Mutating a nanobody against a 4-fold beta flower domain protein

The starting design was a 117-residue nanobody modelled against a 4-fold beta flower domain-containing protein from Chloroflexota.

Target sequence: MRGLIDRKGEQIGYFVGDKLYTMDGEYTGRLEGEYIVNLAGERVWRVVGQGVYSLDQSETIGYISGAPLEHDD

Starting nanobody: QVQLVESGGGLVQPGGSLRLSCAASRSIDPNYRMGWYRQAPGKERESVASHLANLFIRYADSVKGRFTISRDNAKNTVYLQMNSLKPEDTAVYYCTTRNLSTSEESWGQGTQVTVSS

Here is the predicted structure of the unmutated complex.
């Protein structure tokens, strides 16, 4: 699981594989190539490395956390 | 600085509909969280709806199923479609933005919605 973190350091969503979820656990989008895409299929943000940017990359939206936490099974 | 101008308020009978508009002075893009708040006389201001990048859309429980937030990026405008209006929806409605990159917030001056017989 990788968190989607805004610039204030608040987690606004999370990824399980390529699927993006709200903090309430609702499927709301996905990672497609280097883009975050909503359920309507619209590209909304671009991912470069761990960074998440506006589509024209003029603004930083946040980042995707890079370190998965281990789970108890 | 984003300047916000609300319109579309007015007087309407219970069960009626109104569509509020919020025009932004510059491009509103996916990095802006857009929202609507309302404040009734003698009550605290409350969040009504918010919209971020068509990924994160939230509504207050009291308006779910009746209100819909949407945006038109070509017009730099956010809408609040208000259906099945009730007297308890009477309030001044404020459009708000928050830039996720800078945390800058902006508020409109408000538009009055009155639901009465």
């Amino acid at each position: 699981m990788r968190g989607l973190i805004d610039r204030k350091g608040e987690q606004i969503g999370y990824f399980v594989g390529d699927k993006l979820y709200t903090m309430d656990g609702e499927y709301t989008g996905r990672l497609e190539g280097e883009y975050i895409v909503n359920l309507a299929g619209e590209r909304v943000w671009r991912v470069v490395g761990q960074g998440v940017y506006s589509l024209d990359q003029s603004e930083t939206i946040g980042y995707i956390s890079g370190a998965p936490l281990e789970h108890d099974d | 600085q984003v300047q916000l101008v609300e319109s579309g308020g007015g007087l309407v009978q219970p069960g009626g509909s109104l569509r509020l508009s919020c025009a932004a002075s510059r491009s509103i893009d996916p990095n802006y969280r857009m929202g609507w708040y309302r404040q009734a006389p003698g009550k605290e201001r409350e969040s009504v709806a918010s919209h971020l990048a068509n990924l994160f859309i939230r509504y207050a429980d009291s308006v779910k199923g009746r209100f819909t937030i949407s945006r038109d990026n070509a017009k730099n405008t956010v809408y609040l479609q208000m259906n099945s209006l009730k007297p308890e929806d009477t309030a001044v409605y404020y459009c708000t933005t928050r830039n996720l990159s800078t945390s800058e917030e902006s508020w409109g001056q408000g538009t009055q919605v009155t639901v009465s017989s």

All three binding loops met the target. In CDR1, Pro30 lay against target Val44, while Asn31 touched target Ile61 and hydrogen-bonded to Glu59. In CDR2, Leu52, Ala53 and Leu55 gathered around target Trp45, and Phe56 covered target Leu4, Ile12, Gly13 and Thr22. In CDR3, Ser101 hydrogen-bonded to target Arg7 and Glu59, and Arg98 sat near the like charge of target Lys8.

Structures and outcomes alike were computed rather than measured, with each mutation's effect inferred from how a prediction model scored the interface. Residues are numbered sequentially along each chain, not by an antibody scheme. Every mutation was made in the nanobody, on the best design so far, called the parent.

1. Pro30Asn in CDR1 was paired with Asn54Gly in CDR2. The proline had rested on target Val44, and the asparagine had grazed target Asn38 and Glu42. The pair was predicted to improve binding and became the parent. Asn30 kept the Val44 contact and added a backbone hydrogen bond to target Trp45, while nanobody Ala53 gained a backbone hydrogen bond to Asn38 and contact with Val44. Asparagine has the backbone NH that proline lacks, and glycine may have let CDR2 settle closer, but neither mutation could be credited alone.

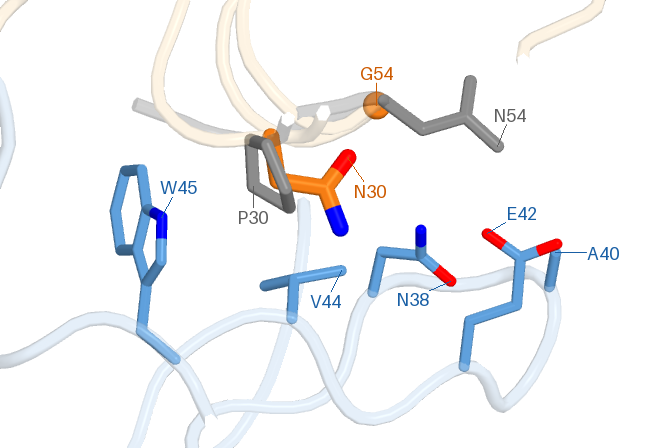
Pro30Asn and Asn54Gly near target Asn38, Val44 and Trp45, with old side chains in gray, new ones in orange and target residues in blue. The close-ups each come from a single predicted structure, whose polar contacts are dashed; the discussion ignores those that don't recur across predictions.

2. Leu55Thr changed a CDR2 residue that touched target Leu20, Ile36, Asn38, Val44 and Trp45 and made a backbone hydrogen bond to Thr28. The modelled interface deteriorated sharply, and the nanobody could no longer be placed reliably. Threonine, shorter and more polar, probably could not fill this largely hydrophobic pocket.

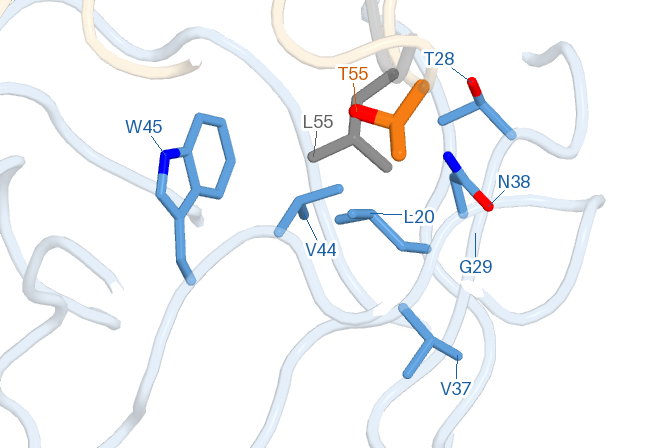
Leu55Thr among target Leu20, Thr28, Val44 and Trp45.

3. Ser103Gly removed a CDR3 side chain that only brushed target Lys8. The score was essentially unchanged, and the parent stayed. Glycine made no lasting target contact, suggesting that the serine had contributed little.

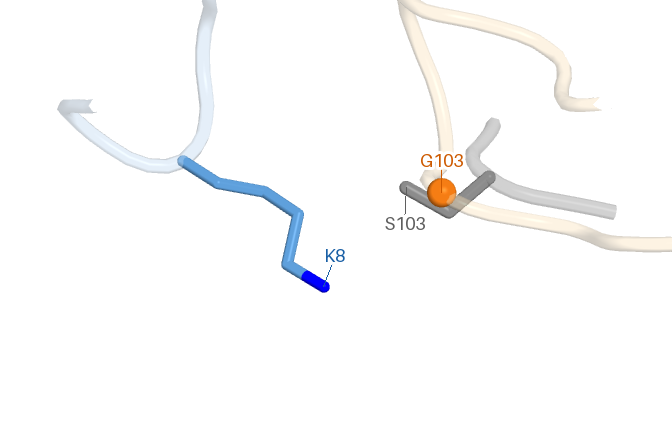
Ser103Gly beside target Lys8.

4. Arg58Thr shortened a CDR2 residue in marginal contact with target Ile12 and Met23. It was predicted to be harmless but brought no gain, so it was not kept. Thr58 stayed clear of the target, and nanobody Asn31 picked up contact with target Glu59. The arginine's glancing contacts seemed dispensable.

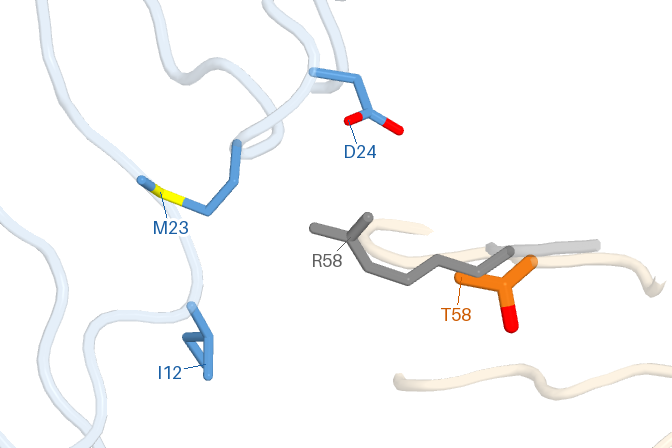
Arg58Thr near target Ile12 and Met23.

5. Ser101Arg replaced a CDR3 serine that hydrogen-bonded to target Glu59 and the Thr60 backbone, and through its own backbone to Arg7. This was predicted to impair binding. Arginine kept the Arg7 bond and formed a salt bridge with Glu59, but lost the Thr60 bond. A small hydroxyl probably fitted this spot better than a long charged side chain.

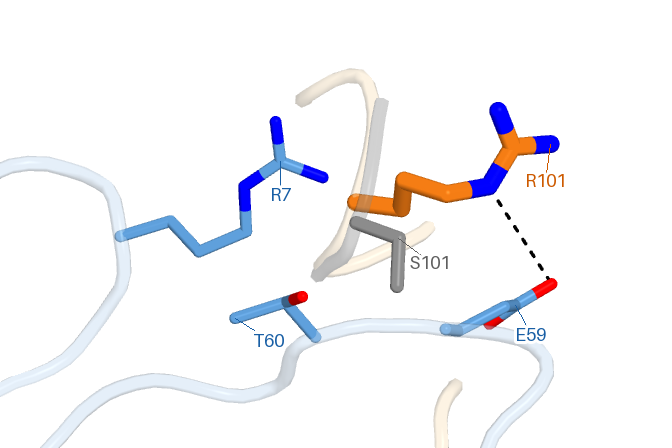
Ser101Arg with target Arg7, Glu59 and Thr60.

6. Asn30Asp and Leu55Ile came together, altering the CDR1 contact with target Val44 and Trp45 and the CDR2 residue in the pocket between target Leu20, Ile36 and Trp45. The design was far inferior by the score, with no dependable binding arrangement. Isoleucine branches closer to the backbone than leucine and may have fitted poorly, while aspartate added negative charge against an acidic target. Either or both could have been responsible.

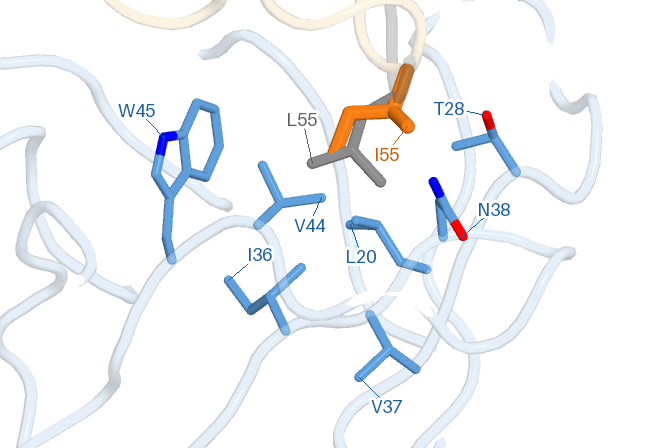
Leu55Ile among target Leu20, Ile36, Val44 and Trp45.

7. Leu100His changed a CDR3 residue that lightly touched target Arg7 and Ile61. Predicted binding diminished. Histidine only skimmed target Asp6 and Ile61, although nanobody Asn31 gained contact with target Glu59. These faint contacts explained little, but a polar ring may have been a poorer neighbor for Ile61.

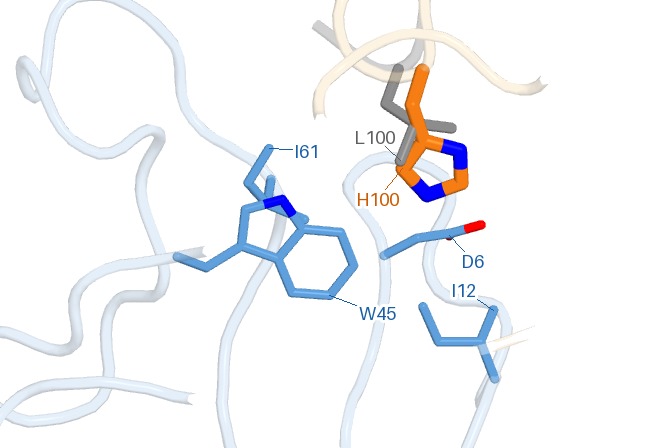
Leu100His near target Asp6 and Ile61.

8. Gly54Pro stiffened CDR2 where glycine had made slight contact with target Thr28 and Asn38. The modelled interface deteriorated. Proline pressed against target Asn38 and Val44, and nanobody Arg98 met target Lys8, but neighboring Ala53 lost its Asn38 hydrogen bond and its Val44 contact. Ala53 had also lacked both when position 54 was asparagine, so the loop may have needed a backbone shape that glycine adopts most easily.

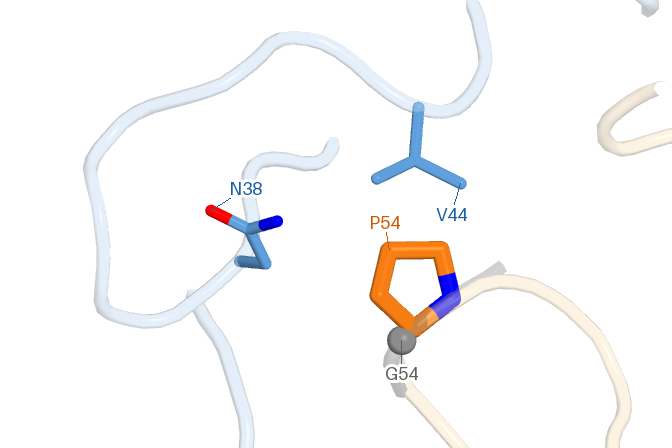
Gly54Pro against target Asn38 and Val44.

9. Ala53Leu enlarged the CDR2 residue that sat against target Val44 and Trp45 and bonded through its backbone to Asn38. The mutation was predicted to be very harmful, and the model found no convincing placement for the nanobody. A space that suited a methyl group probably had no room for leucine, however hydrophobic the surroundings.

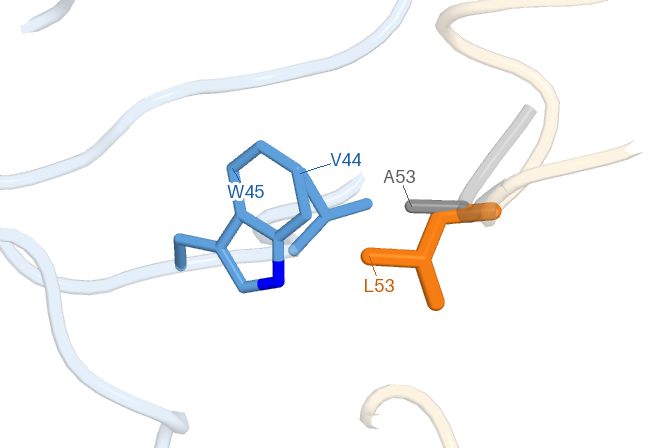
Ala53Leu beside target Val44 and Trp45.

10. Leu55His put an imidazole ring where leucine had contacted target Leu20, Ile36, Asn38, Val44 and Trp45. By the score it fell far below the parent, and the docking became uncertain. Histidine has bulk, but its flat shape and polar nitrogens were likely a poor match for the pocket.

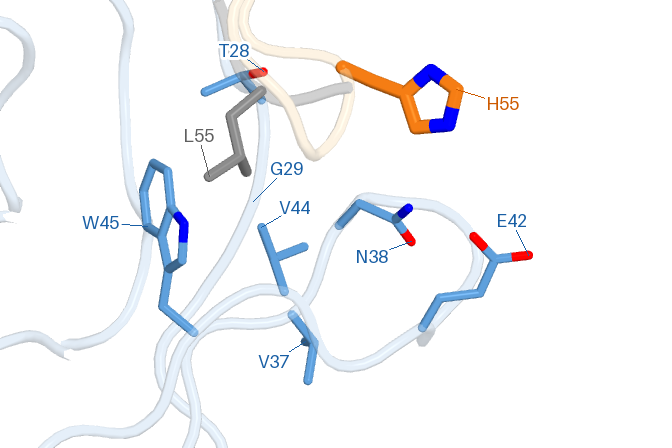
Leu55His among target Thr28, Asn38, Val44 and Trp45.

11. Leu52Arg replaced a CDR2 leucine lying against target Trp45. It was predicted to diminish binding greatly, leaving no trustworthy model of the complex. Arginine can stack on tryptophan, but here it may have forced a long, charged group into a tight hydrophobic cluster.

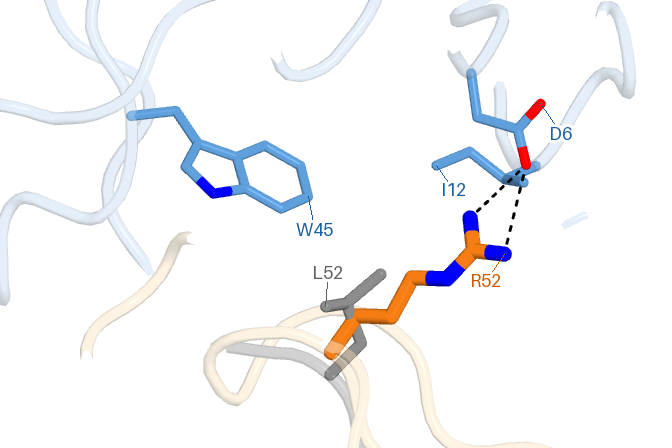
Leu52Arg near target Asp6, Ile12 and Trp45.

12. Leu100Lys returned to the CDR3 leucine that grazed target Arg7 and Ile61. The design was inferior by the score. Lysine reached target Asp6 and formed a salt bridge, and nanobody Asn31 gained contact with target Glu59. Together with the histidine result, this suggested a preference for a nonpolar residue, perhaps because an exposed ion pair repays little of the cost of shedding water.

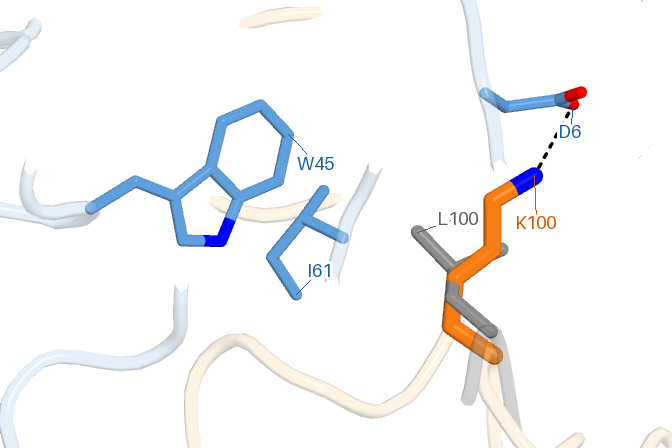
Leu100Lys with target Asp6, Trp45 and Ile61.

13. Asn99Arg lengthened a CDR3 residue that only just reached target Glu59. It was predicted to boost binding greatly, and this design became the parent. Arg99 formed a salt bridge with Glu59. Unlike the arginine tried at position 101, it replaced a residue with no target hydrogen bonds to lose, which may explain the difference.

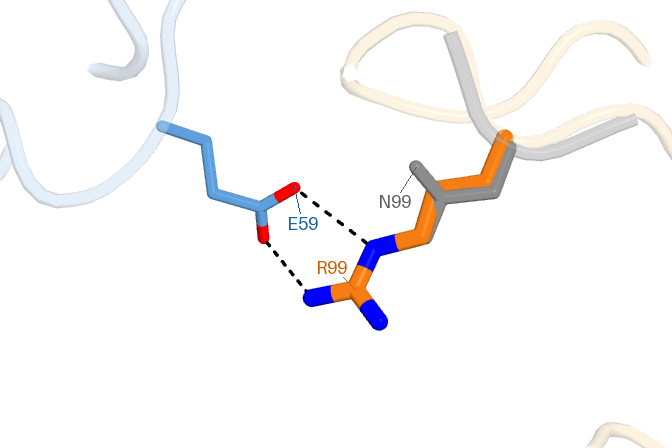
Asn99Arg beside target Glu59.

14. Arg58Tyr was combined with Ser101Thr. In this parent, Arg58 had no persistent target contact, while Ser101 hydrogen-bonded to target Arg7 and Glu59. The modelled interface deteriorated markedly. Tyr58 remained off the target and Thr101 kept the serine's bonds, so the contacts did not explain the loss. Threonine's extra methyl might have crowded the site, but the tyrosine could not be ruled out.

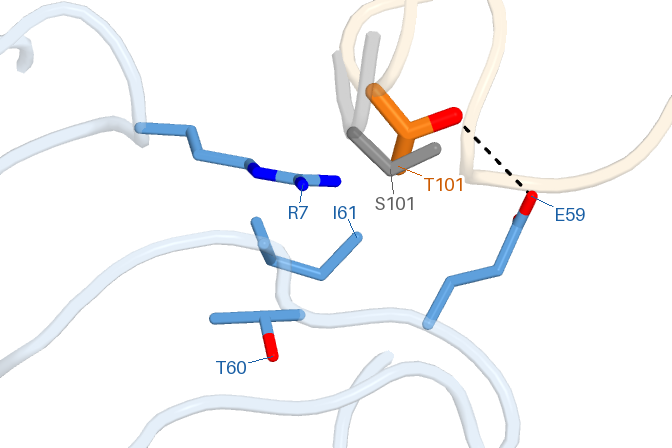
Ser101Thr with target Arg7, Glu59, Thr60 and Ile61.

15. Asn30Gln added one methylene to the CDR1 residue that touched target Val44 and made a backbone hydrogen bond to Trp45. The mutation was predicted to be harmful. Both interactions survived, and nanobody Asn31 even gained a hydrogen bond to Trp45. The contacts offered no clear cause, though a longer side chain may have been harder to accommodate.

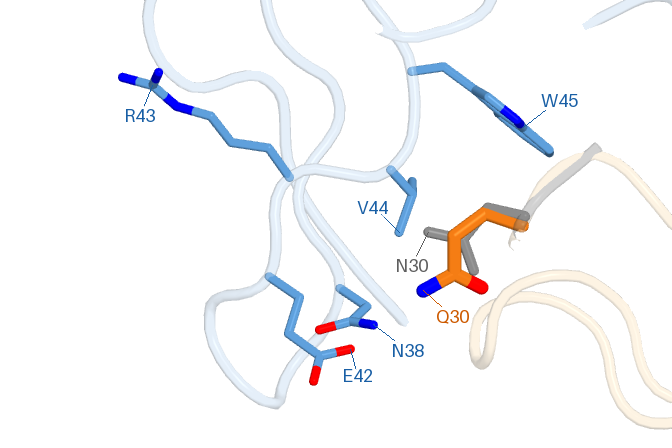
Asn30Gln near target Arg43, Val44 and Trp45.

16. Asn31Arg changed a CDR1 residue that rested on target Ile61 in this parent. The design was superior by the score and became the new parent. Arg31 traded that contact for target Ser54 and Glu59, forming a salt bridge with the latter. This acidic part of the target could apparently accept another arginine alongside nanobody Arg99.

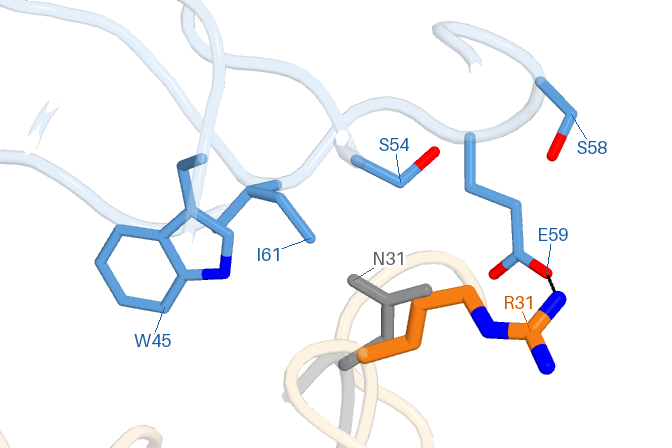
Asn31Arg with target Ser54, Glu59 and Ile61.

17. Asn30Ser and Leu100Val shortened two side chains. Asn30 had engaged target Val44 and Trp45, and Leu100 now lay against target Ile61. Predicted binding held about level, and the parent was retained. Ser30 preserved its contacts and added a hydrogen bond to the Val44 backbone, Val100 still met Ile61, and nanobody Phe56 lost contact with target Leu20. Both replacements seemed tolerable, although opposing effects could have cancelled.

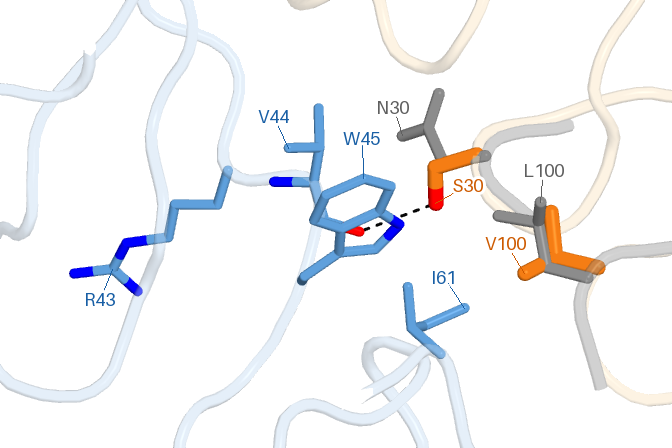
Asn30Ser and Leu100Val near target Val44, Trp45 and Ile61.

18. Leu55Ala trimmed the CDR2 side chain surrounded by target Leu20, Thr28, Ile36, Asn38, Val44 and Trp45. It was predicted to impair binding severely. The backbone hydrogen bond to Thr28 remained and nanobody Phe56 gained contact with that residue, but all of leucine's packing vanished. This pointed to the filling of the pocket as leucine's main contribution.

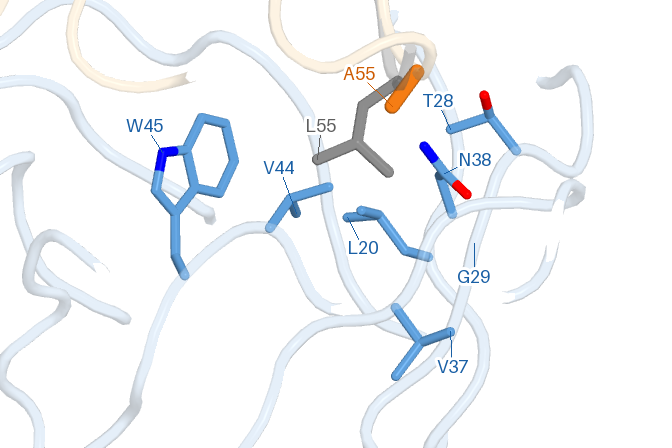
Leu55Ala among target Leu20, Thr28, Val44 and Trp45.

19. Ser103Tyr placed a large aromatic residue where serine had skimmed target Lys8. The score hardly moved, and the mutation was not adopted. Tyrosine leaned on Lys8 and hydrogen-bonded to its backbone and to target Asp6, while nanobody Arg98 no longer lay near Lys8. Since glycine had also been neutral, contacts at this edge seemed to count for little.

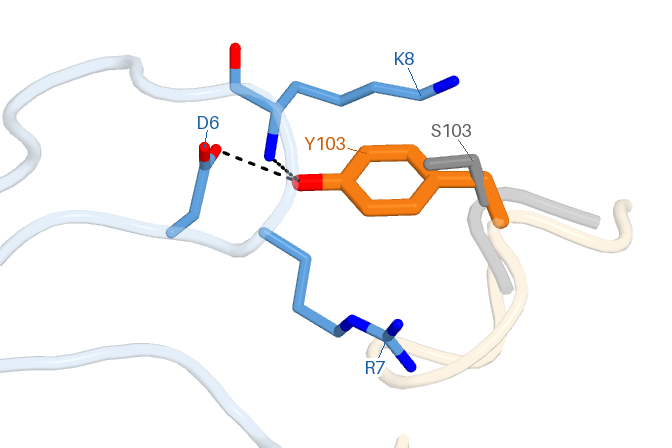
Ser103Tyr with target Asp6, Arg7 and Lys8.

The best design overall was design 16, carrying Pro30Asn, Asn31Arg, Asn54Gly and Asn99Arg. It was far superior to the start by the score, and its interface was predicted with confidence. That model also showed a salt bridge between framework Arg71 and target Glu42.

Final nanobody: QVQLVESGGGLVQPGGSLRLSCAASRSIDNRYRMGWYRQAPGKERESVASHLAGLFIRYADSVKGRFTISRDNAKNTVYLQMNSLKPEDTAVYYCTTRRLSTSEESWGQGTQVTVSS

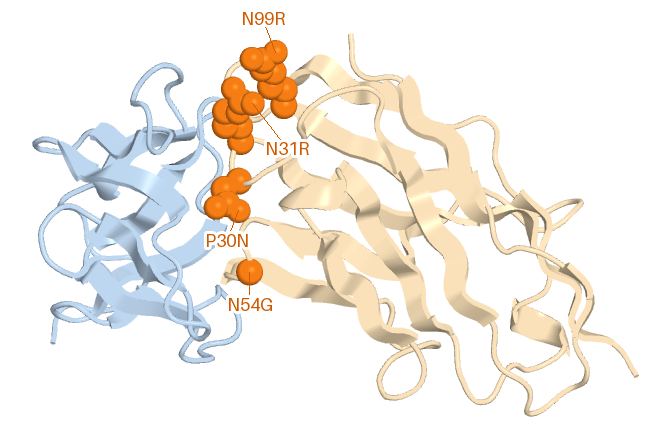
The final complex, with the target in pale blue, the nanobody in pale orange and side chains that differ from the start as orange spheres.

The predictions favored a closely fitted hydrophobic CDR2 around target Trp45: leucine at 55 to fill the pocket, leucine at 52, a small alanine at 53 and a flexible glycine at 54. Phe56 covered the adjoining target strands, though it was never varied. Beside this core, they favored arginines at 99 and 31 to pair with target Glu59, serine at 101, a nonpolar residue at 100, and a short, uncharged polar residue at 30. Position 103 was permissive, and 58 accepted threonine.

The predictions argued against shrinking Leu55 or making it polar, enlarging Ala53, introducing charge at 52 and putting proline at 54. They also discouraged adding salt bridges wherever one could form, since those from positions 100 and 101 came with weaker predicted binding. Positive charge was favored where it reached target Glu59 without displacing a well-fitted residue.